# Design review: an antibody Fv against a Bacillota helix-turn-helix protein

The starting design was an antibody Fv set against a charged face of its target, a DNA-binding helix-turn-helix protein from Bacillota. All structures and binding outcomes here are computer predictions, not measurements.

Target sequence, possibly a single domain: MYFYQRIRDLREDNDLSQQKVADYPEVTRQQYQLYECGKREMPMHLFIKLADFYKVSLDYLAGRRLHRKDSHS

Starting design: VH: QVQLVESGAEVKKPGSSVKVSCKASGGNFSRSRFSWVRQAPGRGLEWMGRFSVRIGTANYAQNFPGRVTITADKSTSTVYMELRSLTSDDTAVYYCARLDDGDYIDVWGQGTMVTVSS VL: AIRMTQSPSTLSASVGDRVTITCRASQTIKNSLAWYQQKPGKAPKLLIYDANTLQSGVPSRFSGSGSGTEFTLTISSLQPDDFATYYCQQVDDGTPSTFGQGTRLEIK

Numbering runs sequentially along each chain rather than by an antibody scheme, and binder residues are marked VH or VL.

VH Arg31 and Arg54 formed salt bridges with an acidic helical stretch of the target comprising Asp9, Glu12 and Asp13, with VH Ile55 resting against the last. VH Arg50 paired with Asp15 in the adjoining target loop, and VH Asp101 with target Arg8. Further along, VL Lys30 paired with target Asp23, VL Asp50 held target Arg29 and Gln30, and VL Asp93 lay against target Lys20.

## 1. VH Arg50Phe

This edit replaced the CDR-H2 arginine that formed a salt bridge with target Asp15. When it was modeled, the complex was destabilized relative to the start. The candidate had no reliable pose, but phenylalanine cannot pair with a carboxylate, so the missing charge was a plausible cause.

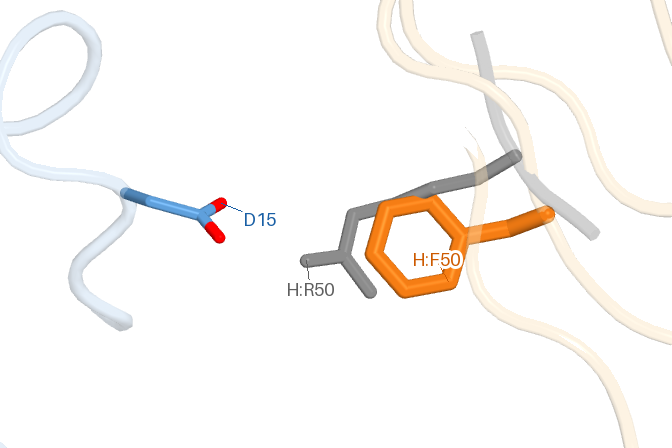
VH Arg50Phe beside target Asp15, with the old side chain gray, the new one orange and the target blue. The close-ups each come from a single predicted structure, whose polar contacts are dashed; the description keeps to bonds found in a majority of the models.

## 2. VH Arg33Leu

VH Arg33, in CDR-H1, had no consistent contact with the target. With leucine there, the interaction was predicted to be disfavored. No dependable pose emerged, and the original contacts did not explain the decline.

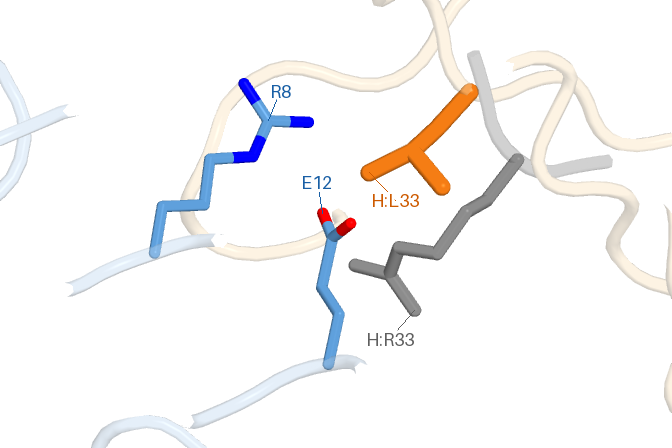
VH Arg33Leu with target Arg8 and Glu12.

## 3. VH Asp101His + Gly102Gln + Asp103Tyr

In CDR-H3, VH Asp101 paired with target Arg8 while sitting near the similarly charged Glu12 and Glu36. VH Gly102 grazed target Gln18 and Arg29, and VH Asp103 grazed target Ser17. In the model, these edits appeared to leave the binder worse at binding. Its placement was uncertain. Losing the salt bridge may have mattered, but no single edit could be blamed.

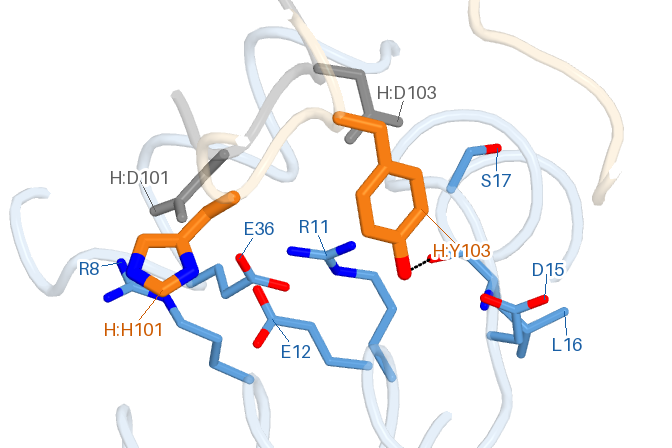
VH Asp101His + Asp103Tyr with target Arg8, Arg11, Glu12, Asp15, Leu16, Ser17 and Glu36.

## 4. VH Gly102Ser + VL Tyr49Trp + VL Asp93Thr

VH Gly102 and the framework residue VL Tyr49 both brushed target Arg29, while VL Asp93, in CDR-L3, leaned on target Lys20. The predicted interaction lost strength against the best design so far. Without a trustworthy pose, crowding near the arginine and loss of an acid beside the lysine remained only possibilities.

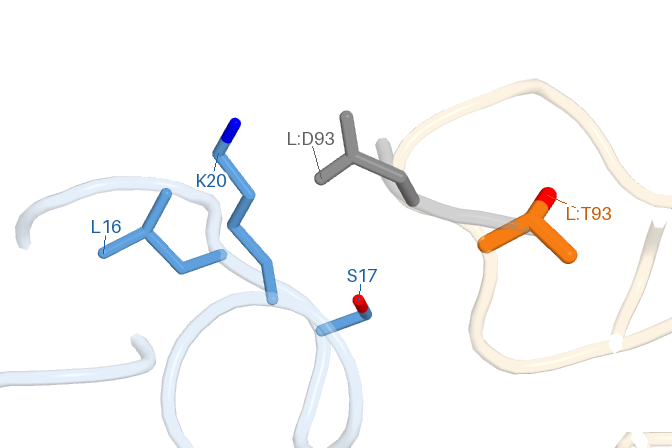
VL Asp93Thr with target Leu16, Ser17 and Lys20.

## 5. VL Pro96Gln

VL Pro96, in CDR-L3, made no lasting target contact. The edit's predicted effect on binding was roughly neutral, and the starting design was kept.

The glutamine also stayed clear of the target, but contacts shifted elsewhere. VH Arg33 took over the salt bridge to target Glu12 from VH Arg31, and VH Asp101 gained a backbone hydrogen bond with target Arg11. VL Thr95 met target Asp15 as VL Asp93 left target Lys20. These exchanges apparently balanced out.

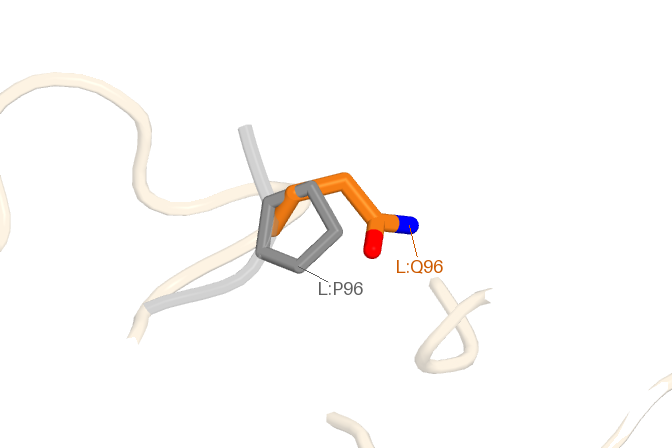
VL Pro96Gln, with no target residue near enough to draw.

## 6. VH Asp103Tyr

This candidate changed only the CDR-H3 aspartate that skimmed target Ser17. When it was modeled, the complex was stabilized, and it became the best design so far.

The tyrosine hydrogen-bonded to target Asp15 and to the backbone of Asp15 and Leu16, while lying against Leu16 and Ser17. Its ring and hydroxyl probably suited this loop by offering both surface and a hydrogen-bond donor, in place of a negative charge near an acid. Nearby, VH Ile55 gained contact with target Asp15, and VH Asp101 with target Arg11.

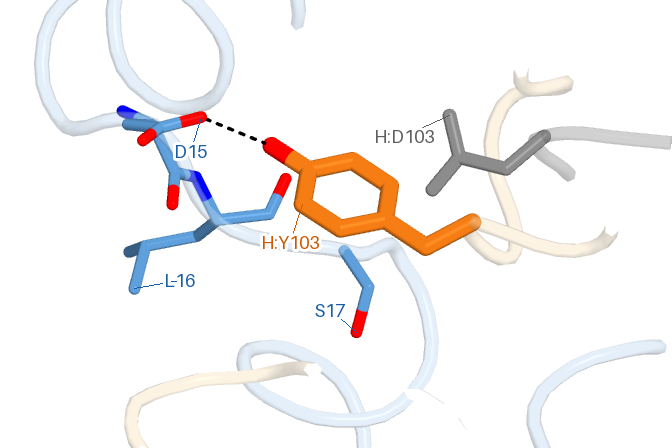
VH Asp103Tyr with target Asp15, Leu16 and Ser17.

## 7. VH Gly102Arg

VH Gly102 now made only glancing contact with target Ser17 and Arg29. With arginine there, the modeled interaction was disfavored. The new side chain pressed against target Arg29, and VH Arg54 no longer nestled against target Asp9. Added bulk may have been unwelcome at this point in the loop, particularly with a positive charge beside another.

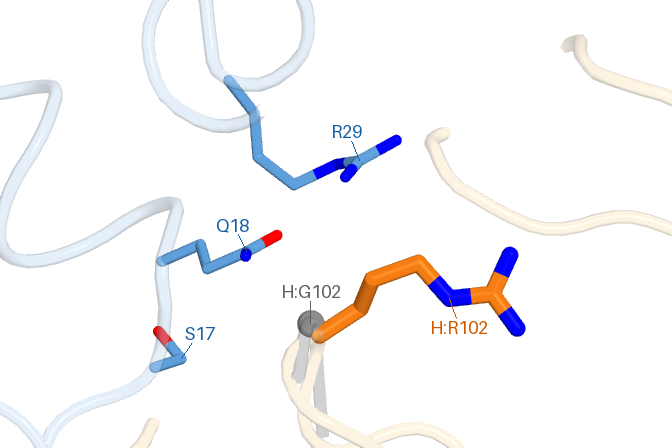
VH Gly102Arg with target Ser17, Gln18 and Arg29.

## 8. VH Asn28Thr + VL Tyr49Thr + VL Gly94Asp

Neither VH Asn28 in CDR-H1 nor VL Gly94 in CDR-L3 consistently reached the target, and VL Tyr49 only brushed target Arg29. In the model, the edits appeared to leave the binder far better at binding, and all were carried forward.

VL Asp94 formed a salt bridge with target Lys20, while the threonines were as peripheral as their predecessors. VH Tyr103 added a hydrogen bond to the target Ser17 backbone and VL Thr53 bonded to target Gln30, although VH Asn59 lost its bond to target Asp15. The new charge pair was an attractive explanation, but no candidate isolated it.

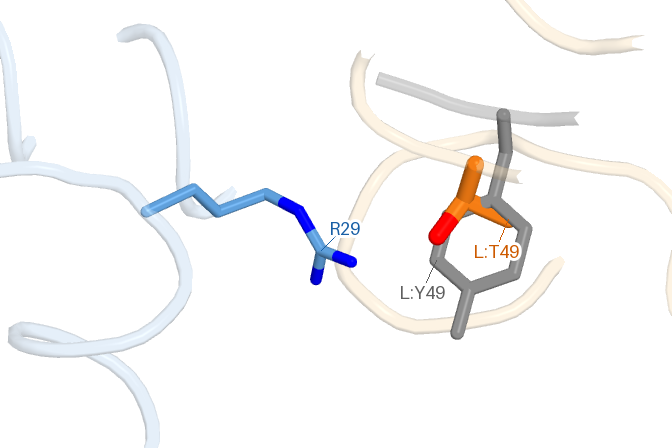
VL Tyr49Thr with target Arg29.

## 9. VH Tyr103Asp

This edit restored aspartate where tyrosine had bonded along the target loop from Asp15 to Ser17. The predicted interaction lost a great deal of strength against the best design so far. Aspartate merely grazed target Ser17, and the contacts that VH Ile55 and Asp101 had gained in candidate 6 disappeared. This suggested that the tyrosine both anchored the loop and helped seat its neighbors.

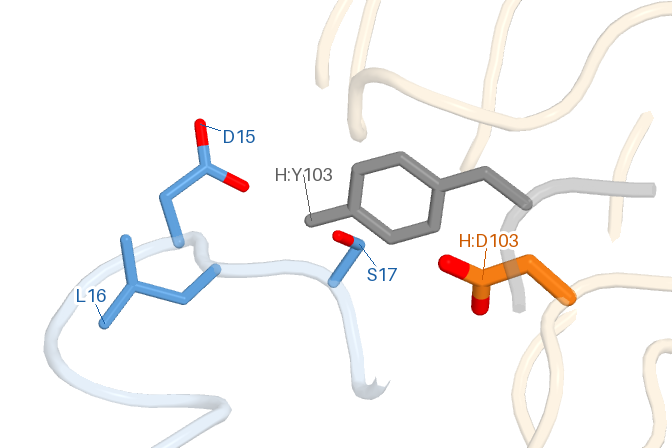
VH Tyr103Asp with target Asp15, Leu16 and Ser17.

## 10. VH Arg33Gln

VH Arg33 now sat near target Arg11, a like charge. The predicted effect of the edit was a reduction in binding. Glutamine made slight contact with target Asp15, which lost its contact with VH Ile55 and a hydrogen bond from VH Tyr103. Since leucine had also fared worse, arginine may have supported its neighbors or complemented the wider acidic patch.

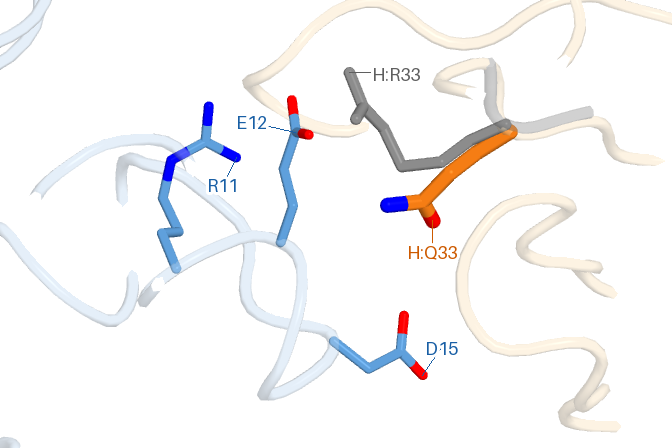
VH Arg33Gln with target Arg11, Glu12 and Asp15.

## 11. VH Asp101Trp + Gly102Met + Tyr104Thr

By this stage, VH Asp101 formed a salt bridge with target Arg11 and a backbone-to-backbone hydrogen bond with target Gln18, lying against both. VH Gly102 and Tyr104 skimmed target Arg29. When the edits were modeled, the complex was strongly destabilized. No credible pose was found. Lost charge pairing and extra bulk in CDR-H3 were plausible but inseparable causes.

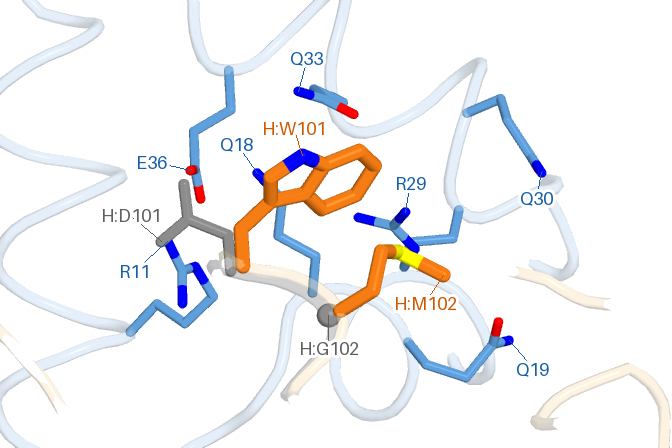
VH Asp101Trp + Gly102Met laid onto the earlier design's pose, with target Arg11, Gln18, Gln19, Arg29, Gln30, Gln33 and Glu36.

## 12. VH Thr57Pro + VH Asp101Asn + VL Ser32Ile

VH Thr57 in CDR-H2 lightly touched target Asp15, VH Asp101 held target Arg11 and Gln18, and VL Ser32 in CDR-L1 grazed target Gln19. With these edits, the predicted interaction was heavily disfavored.

The asparagine kept the Gln18 contacts but offered Arg11 a hydrogen bond in place of a salt bridge. The proline had no steady contact, the isoleucine settled against Gln19, and VH Arg54 lost its salt bridge to target Asp9. Weaker charge pairing may have been responsible, though proline could also have distorted CDR-H2.

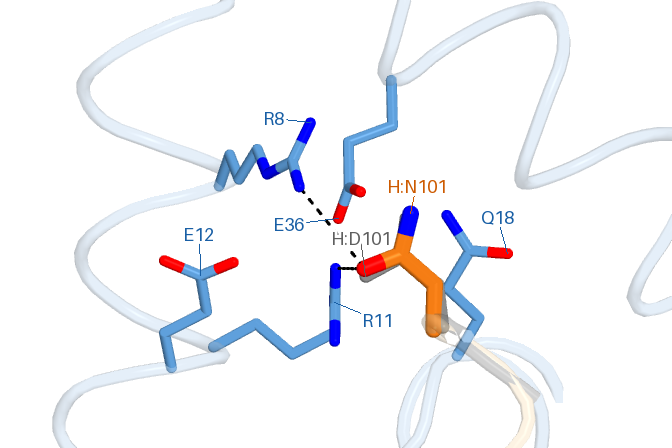
VH Asp101Asn with target Arg8, Arg11, Glu12, Gln18 and Glu36.

## 13. VH Arg31Asp

VH Arg31, in CDR-H1, bridged to target Asp9 and Glu12 despite lying near target Arg8. In the model, reversing its charge appeared to leave the binder much worse at binding. The salt bridges vanished, the aspartate faced target Glu12, and VH Tyr103 lost its bond to the target Ser17 backbone. Attraction to the acidic helix had most likely turned into repulsion.

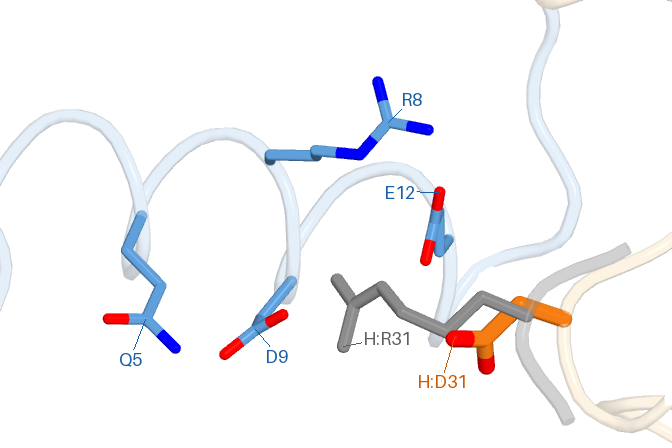
VH Arg31Asp with target Gln5, Arg8, Asp9 and Glu12.

## 14. VL Asp50Ser

VL Asp50, in CDR-L2, paired with target Arg29 and hydrogen-bonded to target Gln30. The candidate's predicted interaction lost strength against the best design so far. Serine only brushed target Gln19 and Arg29, and VH Tyr103 again lost its bond to the target Ser17 backbone. Short and uncharged, serine probably could not replace a carboxylate that served both partners.

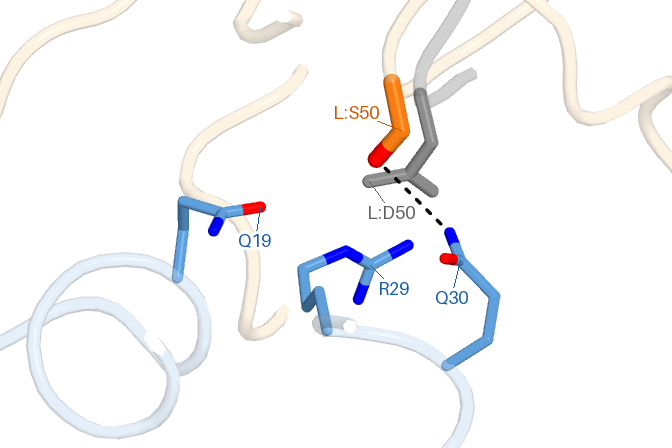
VL Asp50Ser with target Gln19, Arg29 and Gln30.

## 15. VH Tyr103Glu + VL Lys30Leu + VL Thr49Trp

VH Tyr103 gripped the target loop from Asp15 to Ser17, VL Lys30 in CDR-L1 paired with target Asp23, and VL Thr49 grazed target Arg29. The predicted effect on binding was a large reduction, with no settled pose. Putting an acid at VH 103 echoed candidate 9, but the other edits could also have contributed.

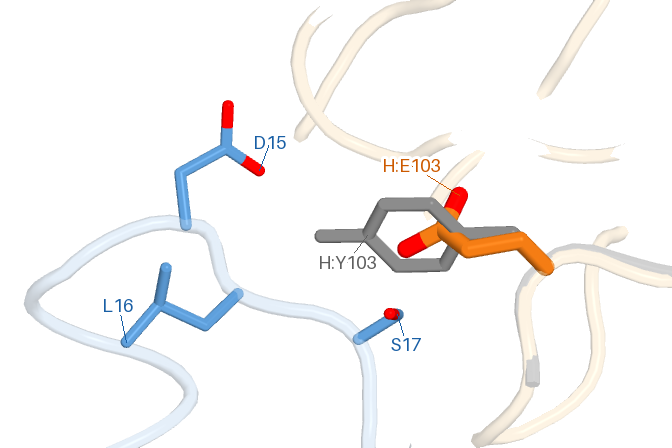
VH Tyr103Glu laid onto the earlier design's pose, with target Asp15, Leu16 and Ser17.

## 16. VL Pro96Gln

The edit from candidate 5 was applied to the best design so far, where VL Pro96 still had no consistent target contact. When it was modeled, the complex was stabilized, and the edit was kept.

The glutamine again stayed off the target, but VL Asp92 gained a salt bridge and a backbone hydrogen bond with target Lys20. VL Asp93 and VH Tyr103 lost hydrogen bonds to target Ser17. Removing proline may have let CDR-L3 resettle, with a benefit that depended on the intervening edits.

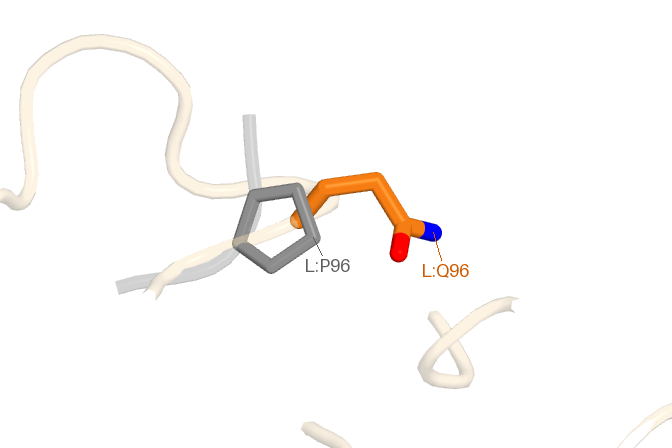
VL Pro96Gln, with no target residue in drawing range.

## The overall best design

Candidate 16 was the overall best, carrying VH Asn28Thr + Asp103Tyr and VL Tyr49Thr + Gly94Asp + Pro96Gln. It was predicted to bind far better than the start, with a confidently modeled interface.

Final design: VH: QVQLVESGAEVKKPGSSVKVSCKASGGTFSRSRFSWVRQAPGRGLEWMGRFSVRIGTANYAQNFPGRVTITADKSTSTVYMELRSLTSDDTAVYYCARLDDGYYIDVWGQGTMVTVSS VL: AIRMTQSPSTLSASVGDRVTITCRASQTIKNSLAWYQQKPGKAPKLLITDANTLQSGVPSRFSGSGSGTEFTLTISSLQPDDFATYYCQQVDDDTQSTFGQGTRLEIK

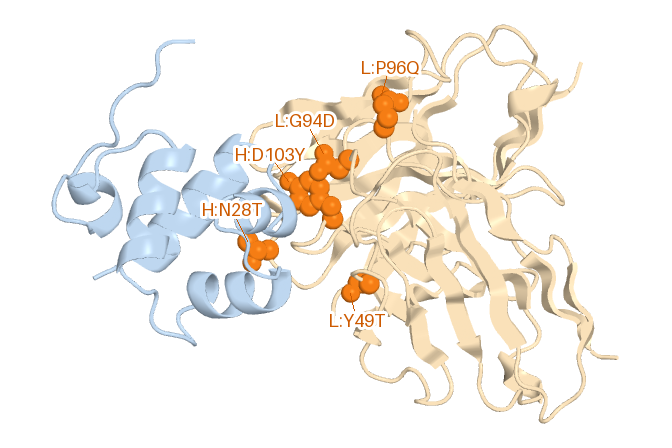
The whole final complex, with the target pale blue, the binder pale orange and side chains that differ from the start as orange spheres.

## What the target wants

The predictions favored positive charge facing the target's Asp9, Glu12, Asp13 and Asp15, supplied by VH Arg31, Arg50 and Arg54, with VH Ile55 adding nonpolar contact. They favored tyrosine at VH 103 to cover and hydrogen-bond to the target loop from Asp15 to Ser17.

The target's basic residues were best met by aspartates: VH Asp101 at Arg11, VL Asp50 at Arg29, and a CDR-L3 acid at Lys20, a role finally held by VL Asp92. VL Lys30 complemented target Asp23. The evidence for VH Asp101 and VL Lys30 came only from contacts and combined edits. Glutamine at VL 96 helped indirectly, and only in the later design.

The predictions argued against acids at VH 31 or 103, removing the charge at VH 50 or VL 50, and enlarging VH Gly102, although only arginine was tried there alone. They also favored keeping VH Arg33, despite its modest direct contacts.